Reading a nanobody interface on CutA, edit by edit

The surface that this nanobody covered on the divalent-cation tolerance protein CutA, from a Euryarchaeota archaeon, was a patch of loops rich in aromatic and acidic residues, bordered by helices and strands. All the contacts and outcomes here were computed from predicted structures of the interface, and none was measured.

Target sequence: MSGQICIIKTTLPGDWLEAEVGAFSQQMLDAGAACVQHSAIRSVYRWEGEVTSSPEWDLQLKIAVSKLQIILTALHQYHPYDTPQIVWTIADSTDEYSEWVSRSTVE

Starting nanobody: QWQLVESGGGLVQAGGSLRLSCTASGFLVSERYIGWYRQTAGNEREWVAFINGYAVIDYADSVKGRFTISRDNAKNTVYLQMNSLKPEDTAVYYCAARSGPPPRSSWGQGTPVTVSS

Predicted starting complex, target first:
Amino acid sequence: MSGQICIIKTTLPGDWLEAEVGAFSQQMLDAGAACVQHSAIRSVYRWEGEVTSSPEWDLQLKIAVSKLQIILTALHQYHPYDTPQIVWTIADSTDEYSEWVSRSTVE
Amino acid sequence: QWQLVESGGGLVQAGGSLRLSCTASGFLVSERYIGWYRQTAGNEREWVAFINGYAVIDYADSVKGRFTISRDNAKNTVYLQMNSLKPEDTAVYYCAARSGPPPRSSWGQGTPVTVSS
């Protein structure tokens, strides 16, 4: 039976500097996330009747399921958006990876 | 509609102090992410510090322990107290407010700081 982890997705303003994304990521690690991954993306969405295209950073956090509420609190506290994307899923993983995720959040 | 005006820059000797101000109009600084940044000619803008609507504060490693961000909600102003200044701190300093979605940033005009050795 594989272990389980939680994966959280959020985005940050595309004009944030790498150092700002790094500082945000460090805050998530300090709050208990095992890993934060980021990449540059472009988001397309409808806003006030118009189609908008915006550069953003896509962030993915790997966390122990038990840490979800703590990490959600940190995301709300540090996030620069009024209404941030905060979406999560529970995922199966290999036992070795889920154990690593758990040890990282304890350490 | 959102406007930010920096002030307080100038010439100072190494080891000295300056306090920069960032005064906002069109929005409340108490509700927004406000960052301080700096830039030297020919280089990318460097993040320095932020304060957000929850009063969470963080600093770049290069200024931690020497610079302090604060705000005065009655004056709708964010401050950057810069102590123990070094020639390497010489730059134009900018403040910015961030919001989203959609992602938006409003920048001030910048205030130059020169630290003489």

Residues are numbered sequentially along each chain, without an antibody numbering scheme. At the outset, the binder's CDR1 lay against target Trp16, Pro80 and Asp82, and CDR2 against the helix bearing Gln77 and Tyr78. The proline-rich CDR3 ran along target Tyr81, Asp82 and Thr83 to reach Tyr45 and Trp47. Each mutant was built on the running best, initially this design, and compared with it.

The first mutant had methionine in place of Gly100 and isoleucine in place of Pro101, and was expected to reduce affinity sharply. The glycine had made backbone-to-backbone hydrogen bonds with target Asp82 and Thr83, while the proline rested on Tyr81 and Thr83. The mutant could not be placed reliably on the target, so a disturbed loop shape is only a guess.

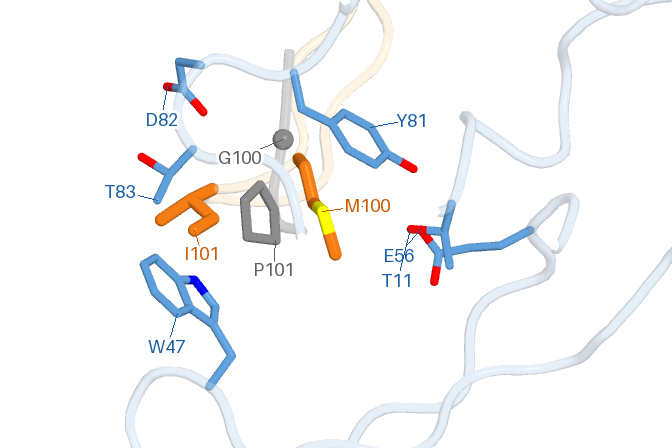
Methionine in place of Gly100 and isoleucine in place of Pro101 near target Tyr81, Asp82 and Thr83, with old side chains gray, new ones orange and target residues blue. These views use one predicted model apiece and draw its polar contacts as dashes; a bond that most other predictions lack is treated as absent in the text.

Threonine in place of Ser99, with leucine in place of Pro102, also brought a large predicted loss of affinity. The serine had only grazed the target, but the proline had sat against its Tyr45 and Trp47. No dependable complex emerged. Proline rings pair well with aromatic faces, which makes that edit the likelier suspect.

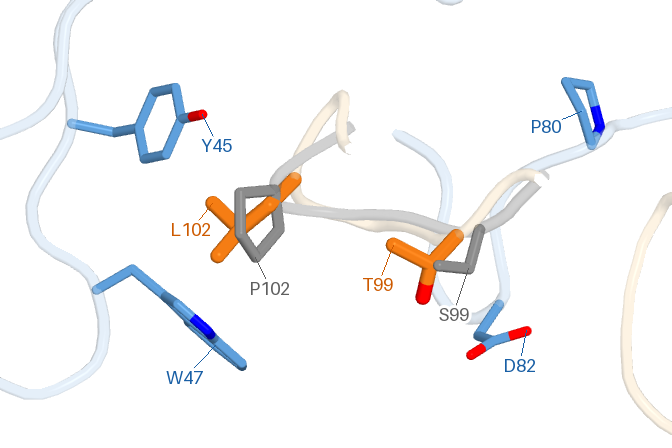
Leucine in place of Pro102 and threonine in place of Ser99, with target Tyr45, Trp47, Pro80 and Asp82.

Leucine in place of Phe50 and lysine in place of Gly100 were together expected to reduce affinity. This removed the CDR2 ring that lay against target Tyr78 and added a long side chain at the CDR3 backbone pairing. The binding mode was uncertain, and neither edit could be singled out.

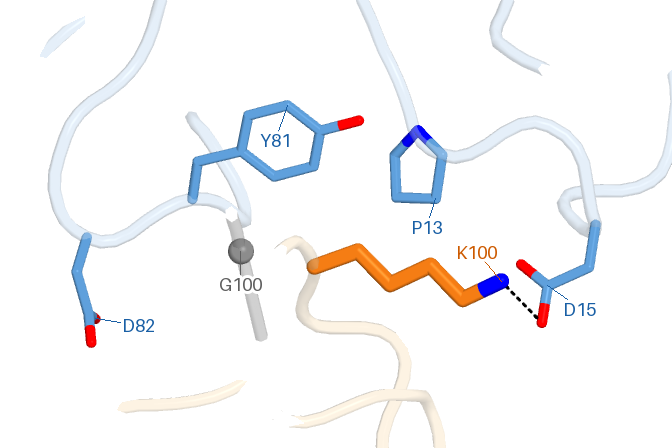
Lysine in place of Gly100, with target Pro13, Asp15, Tyr81 and Asp82.

With alanine in place of Gly100 and threonine in place of Pro101, predicted affinity fell steeply. These modest side chains replaced the pair that had followed target Tyr81 to Thr83. Losing proline's constraint may have loosened the loop, but no trustworthy placement was available to show it.

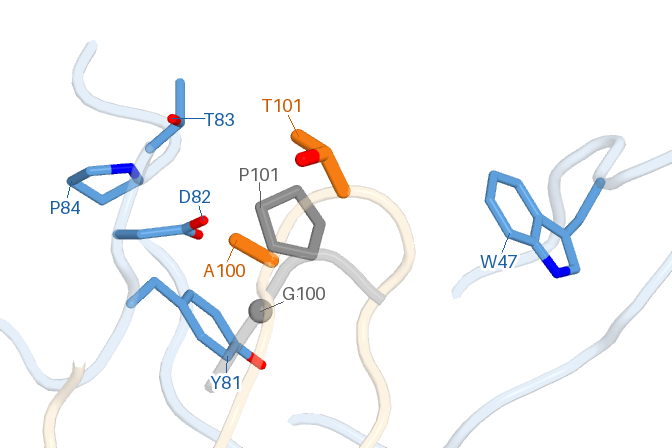
Alanine in place of Gly100 and threonine in place of Pro101, with target Trp47 and Tyr81 to Pro84.

Alanine in place of Gly100, now with serine in place of Arg104, was likewise expected to reduce affinity greatly. The arginine had hardly met target Trp47, whereas the glycine had been hydrogen-bonded to the target backbone. The modelled complex was too doubtful to reveal which change mattered.

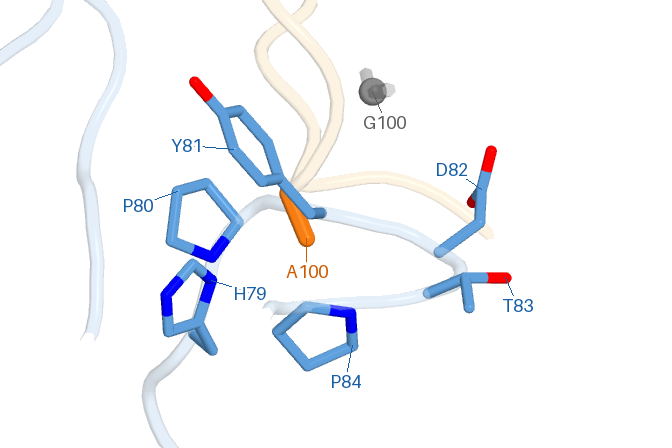
Alanine in place of Gly100, laid onto the earlier design's pose, with target His79 to Pro84.

Lysine in place of Arg32 and threonine in place of Ile57 left expected affinity about unchanged. Lysine preserved the positive charge and the CDR1 salt bridge to target Asp82, and position 57 made no lasting contact in either form. Binder Pro101 lost its contact with target Tyr81. The edits were not kept.

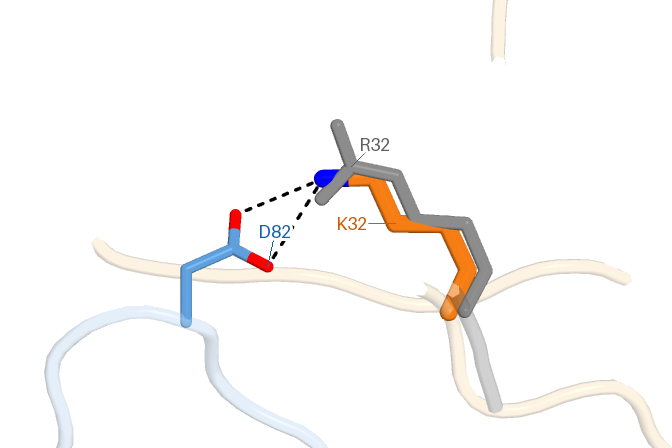
Lysine in place of Arg32, with target Asp82.

Tyrosine in place of both Arg32 and Phe50 was expected to reduce affinity. One edit removed the charge that had paired with target Asp82, and the other added a hydroxyl to the ring beside target Tyr78. Where the new rings settled could not be established.

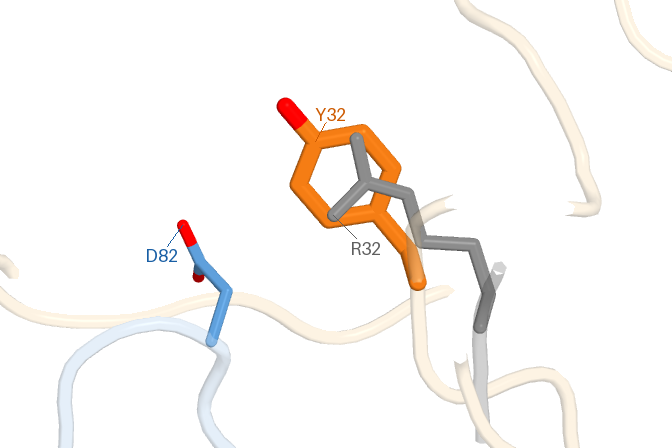
Tyrosine in place of Arg32, with target Asp82.

Methionine in place of Asp58, plus leucine in place of Pro102, cut predicted affinity heavily. Methionine is a poor substitute for the aspartate that hydrogen-bonded to target Gln27, and leucine lacks the ring that fitted against target Tyr45 and Trp47. Either could have contributed, as the mutant's position was unresolved.

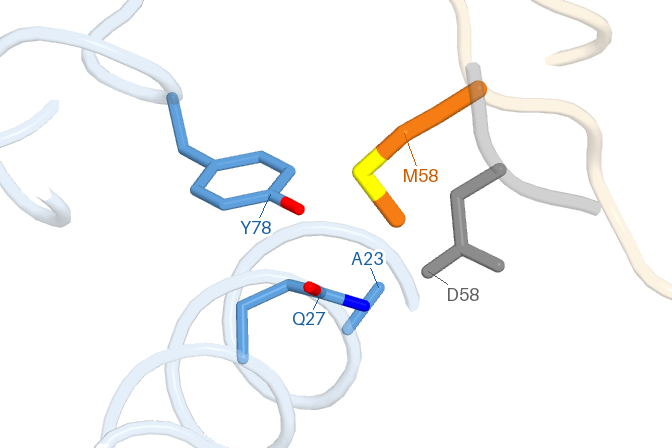
Methionine in place of Asp58, with target Ala23, Gln27 and Tyr78.

Lysine in place of Tyr54 and isoleucine in place of Val56 were expected to enhance affinity. In CDR2, the tyrosine had leaned on target His76 and Gln77; lysine stayed against His76 and added a hydrogen bond to its backbone. Isoleucine retained valine's contacts with target Gln77 and Tyr78. An amine suits the carbonyls exposed near a helix end, and isoleucine offers more nonpolar surface, so both may have helped. This mutant became the running best.

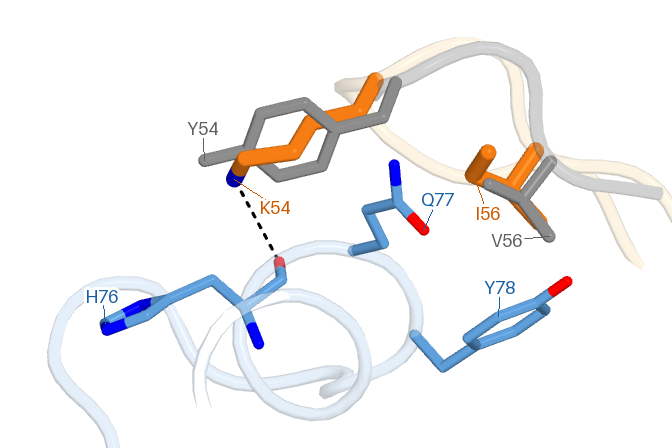
Isoleucine in place of Val56 and lysine in place of Tyr54, with target His76, Gln77 and Tyr78.

On that background, tyrosine in place of Arg32 and serine in place of Gly53 lowered the expected affinity. The salt bridge to target Asp82 gave way to a glancing contact, while position 53 had no stable partner before or after. The lost charge pairing may have mattered in this setting, although an indirect effect of serine remained possible.

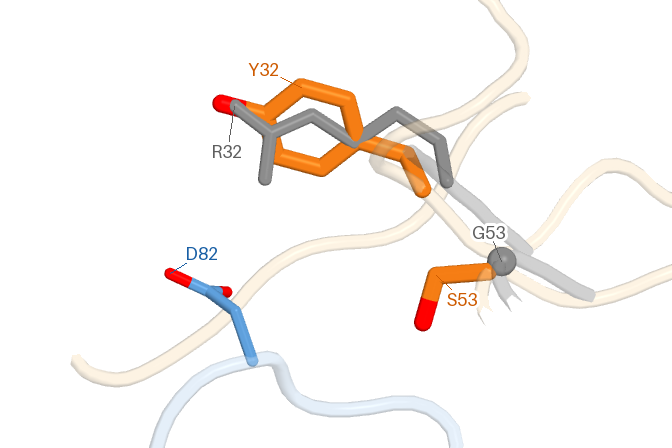
Tyrosine in place of Arg32 and serine in place of Gly53, with target Asp82.

Glutamate in place of Arg98 and tyrosine in place of Pro102 were expected to reduce affinity severely. The arginine had formed salt bridges with target Asp15 and Glu20 and lain against Trp16, so glutamate plausibly met repulsion there. The proline facing target Tyr45 and Trp47 was gone too, and no credible bound arrangement was found.

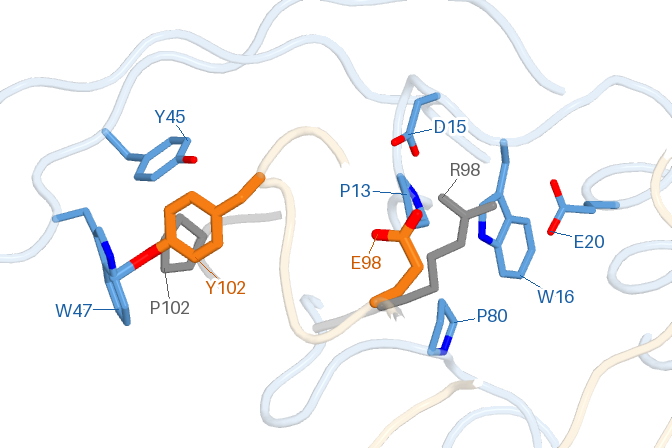
Glutamate in place of Arg98 and tyrosine in place of Pro102, with target Asp15, Trp16, Glu20, Tyr45 and Trp47.

For methionine in place of Tyr33 and aspartate in place of Gly100, the prediction was much weaker binding. The CDR1 tyrosine had presented a flat ring to target Trp16 and Pro80, which flexible methionine might not reproduce. Without a reliable structure, that could not be separated from the change at the backbone pairing.

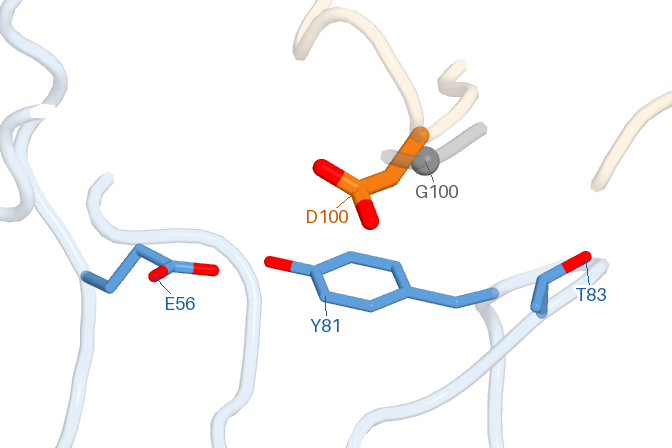
Aspartate in place of Gly100, with target Glu56, Tyr81 and Thr83.

Arginine in place of Pro102 and tryptophan in place of Arg104 were expected to reduce affinity. The new arginine merely brushed target Tyr45, Trp47, Thr52 and Ser54, and the tryptophan found no consistent partner. Binder Gly100 also lost its backbone bond to target Asp82, and Pro101 its contact with Thr83, suggesting that the disturbance spread along CDR3.

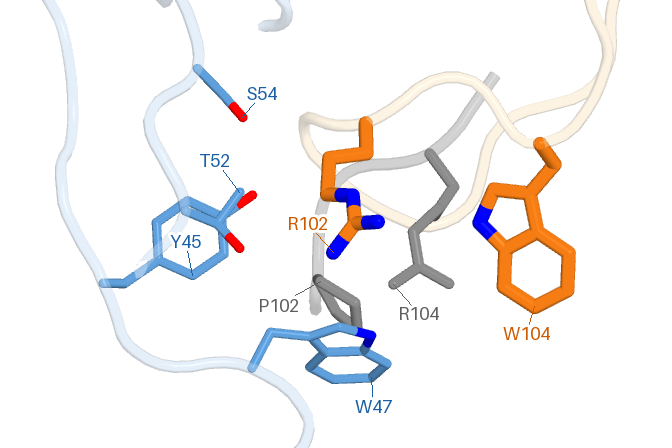
Arginine in place of Pro102 and tryptophan in place of Arg104, the old binder laid onto the new pose, with target Tyr45, Trp47, Thr52 and Ser54.

Aspartate in place of Gly100 and arginine in place of Pro103 made little difference to predicted affinity. The aspartate lay against target Tyr81 and Asp82 and hydrogen-bonded to the backbone of Asp82 and Thr83, despite the nearby like charge. Arginine gave up proline's contacts with target Tyr45, Ser54, Glu56 and Tyr81. Elsewhere, binder Ser105 gained a backbone hydrogen bond to target Asp15, and Pro101 came away from Thr83. Gains and losses may have cancelled, and the running best stood.

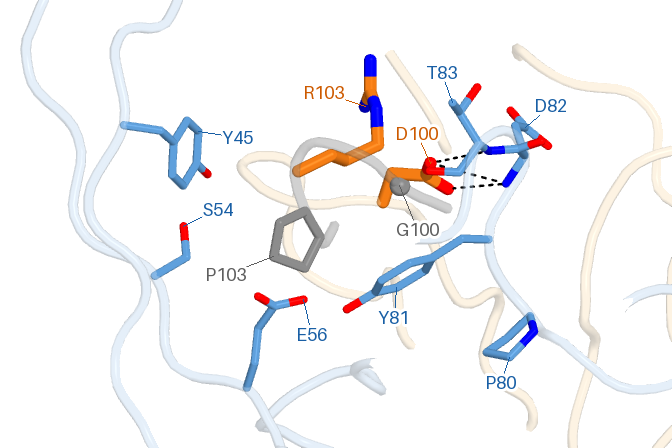
Aspartate in place of Gly100 and arginine in place of Pro103, with target Tyr45, Glu56, Tyr81, Asp82 and Thr83.

Serine in place of Gly53, with tyrosine in place of Arg98, was expected to enhance affinity. Serine again made no stable contact. Tyrosine gave up the salt bridges but fitted against target Pro13, Asp15 and Trp16, hydrogen-bonding to Asp15; a ring with a polar tip plausibly suited this mixed surface. Framework contacts shifted as well. Binder Glu44 and Arg45 met target Leu17, and Arg45 bonded to the Asp15 backbone, while binder Tyr37 lost its hydrogen bond to target Glu20 and binder Trp47 left Glu20 and Ala23. Neither edit was tested alone, and both were carried forward.

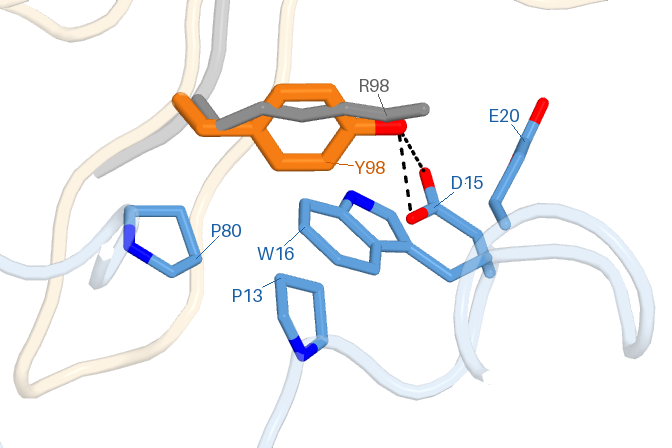
Tyrosine in place of Arg98, with target Pro13, Asp15, Trp16 and Glu20.

With tyrosine in place of Phe50 and phenylalanine in place of Ser99, affinity was expected to drop. Position 50 now scarcely reached target Tyr78, perhaps because the hydroxyl fitted poorly, and the new phenylalanine only skimmed Tyr81. The framework lost its contacts with target Leu17 and a salt bridge from Arg45 to Glu20, although binder Tyr37 and Trp47 recovered their Glu20 interactions and Trp107 bonded to target Asp15.

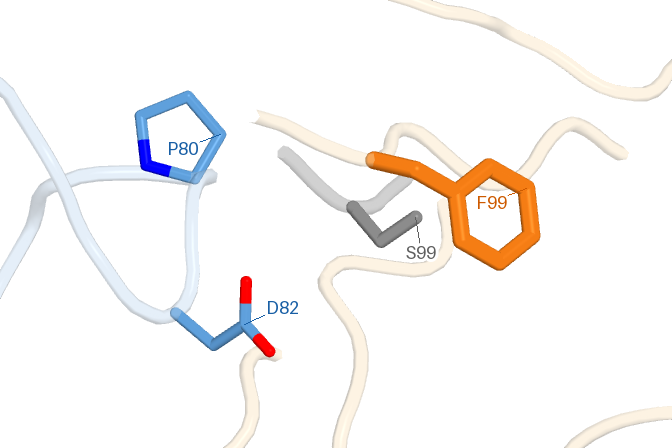
Phenylalanine in place of Ser99, with target Pro80 and Asp82.

Threonine in place of Pro101 and lysine in place of Pro103 were expected to reduce affinity drastically. The former proline had touched target Thr83, and the latter Tyr45, Ser54, Glu56 and Tyr81. Removing both may have made CDR3 too flexible, though the mutant's placement was too uncertain to confirm this.

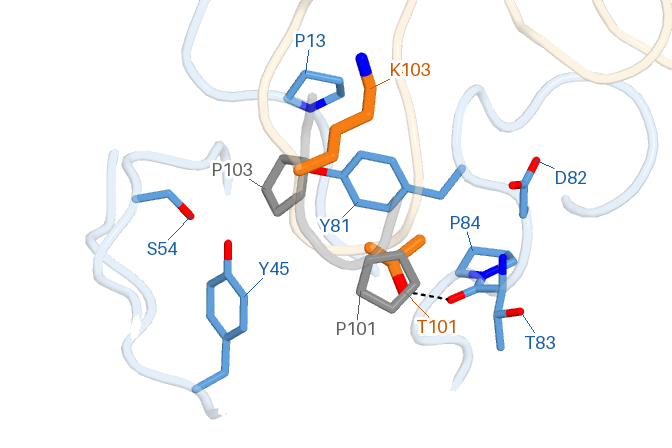
Lysine in place of Pro103 and threonine in place of Pro101, with target Tyr45, Ser54, Tyr81 and Thr83.

Tyrosine in place of Arg32 and asparagine in place of Asp58 raised the expected affinity. In this running best the arginine was only just in touch with target Asp82, so tyrosine could settle against that residue with no salt bridge to sacrifice, which may explain the contrast with earlier Tyr32 mutants. Asparagine kept the contact with target Tyr78 but lost the hydrogen bond to Gln27. Binder Pro101 gained contact with target Tyr45, and binder Tyr37 parted from Glu20. The credit belonged to the pair, and both edits were kept.

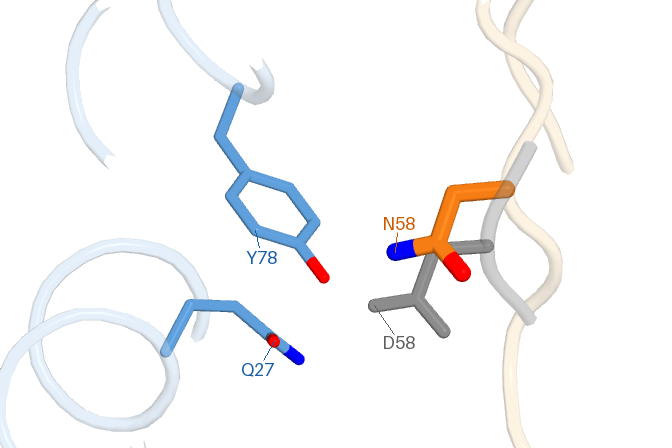
Asparagine in place of Asp58, with target Gln27 and Tyr78.

That mutant was the best overall, carrying Tyr32, Ser53, Lys54, Ile56, Asn58 and Tyr98. Its interface was predicted with confidence, and its edits together were expected to enhance affinity greatly over the start.

Final nanobody: QWQLVESGGGLVQAGGSLRLSCTASGFLVSEYYIGWYRQTAGNEREWVAFINSKAIINYADSVKGRFTISRDNAKNTVYLQMNSLKPEDTAVYYCAAYSGPPPRSSWGQGTPVTVSS

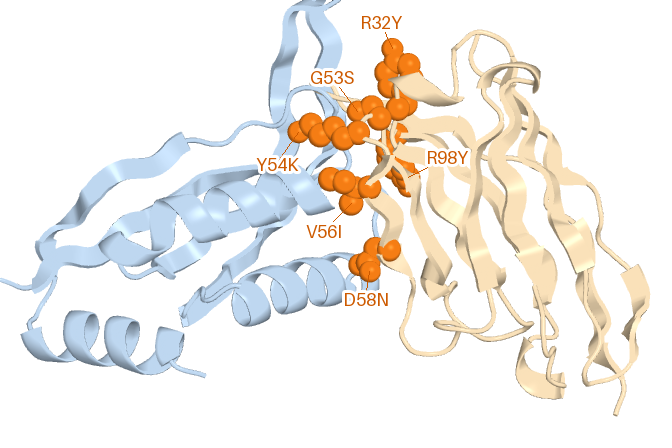
The whole final complex, with the target pale blue, the binder pale orange and side chains that differ from the start as orange spheres.

For this target, the predictions favored a CDR3 that hydrogen-bonded to target Asp82 and Thr83 through position 100, followed by prolines at 101 to 103 against the aromatic patch of Tyr45, Trp47 and Tyr81. Glycine was the safest choice at 100. Every mutant replacing Pro101 or Pro102 fared worse, always alongside another edit, while Gly100 and Pro103 tolerated replacement only in the aspartate and arginine pairing. At 98, the favored design offered tyrosine to target Pro13, Asp15 and Trp16, with framework Glu44 and Arg45 covering Leu17.

Elsewhere, the predictions favored keeping binder Tyr33 against target Pro80, Phe50 against Tyr78, and Asn52 bonded to the Gln77 backbone. Lysine at 54 with isoleucine at 56 suited that helix, although the lysine's contact did not persist in the final interface. Position 32 appeared to suit a positive charge while it could pair with target Asp82, and tyrosine, accompanied by Asn58, once it no longer did. The changes to avoid, as far as paired edits could show, were stripping prolines from CDR3, replacing Phe50, and putting an acid at 98 beside target Asp15 and Glu20.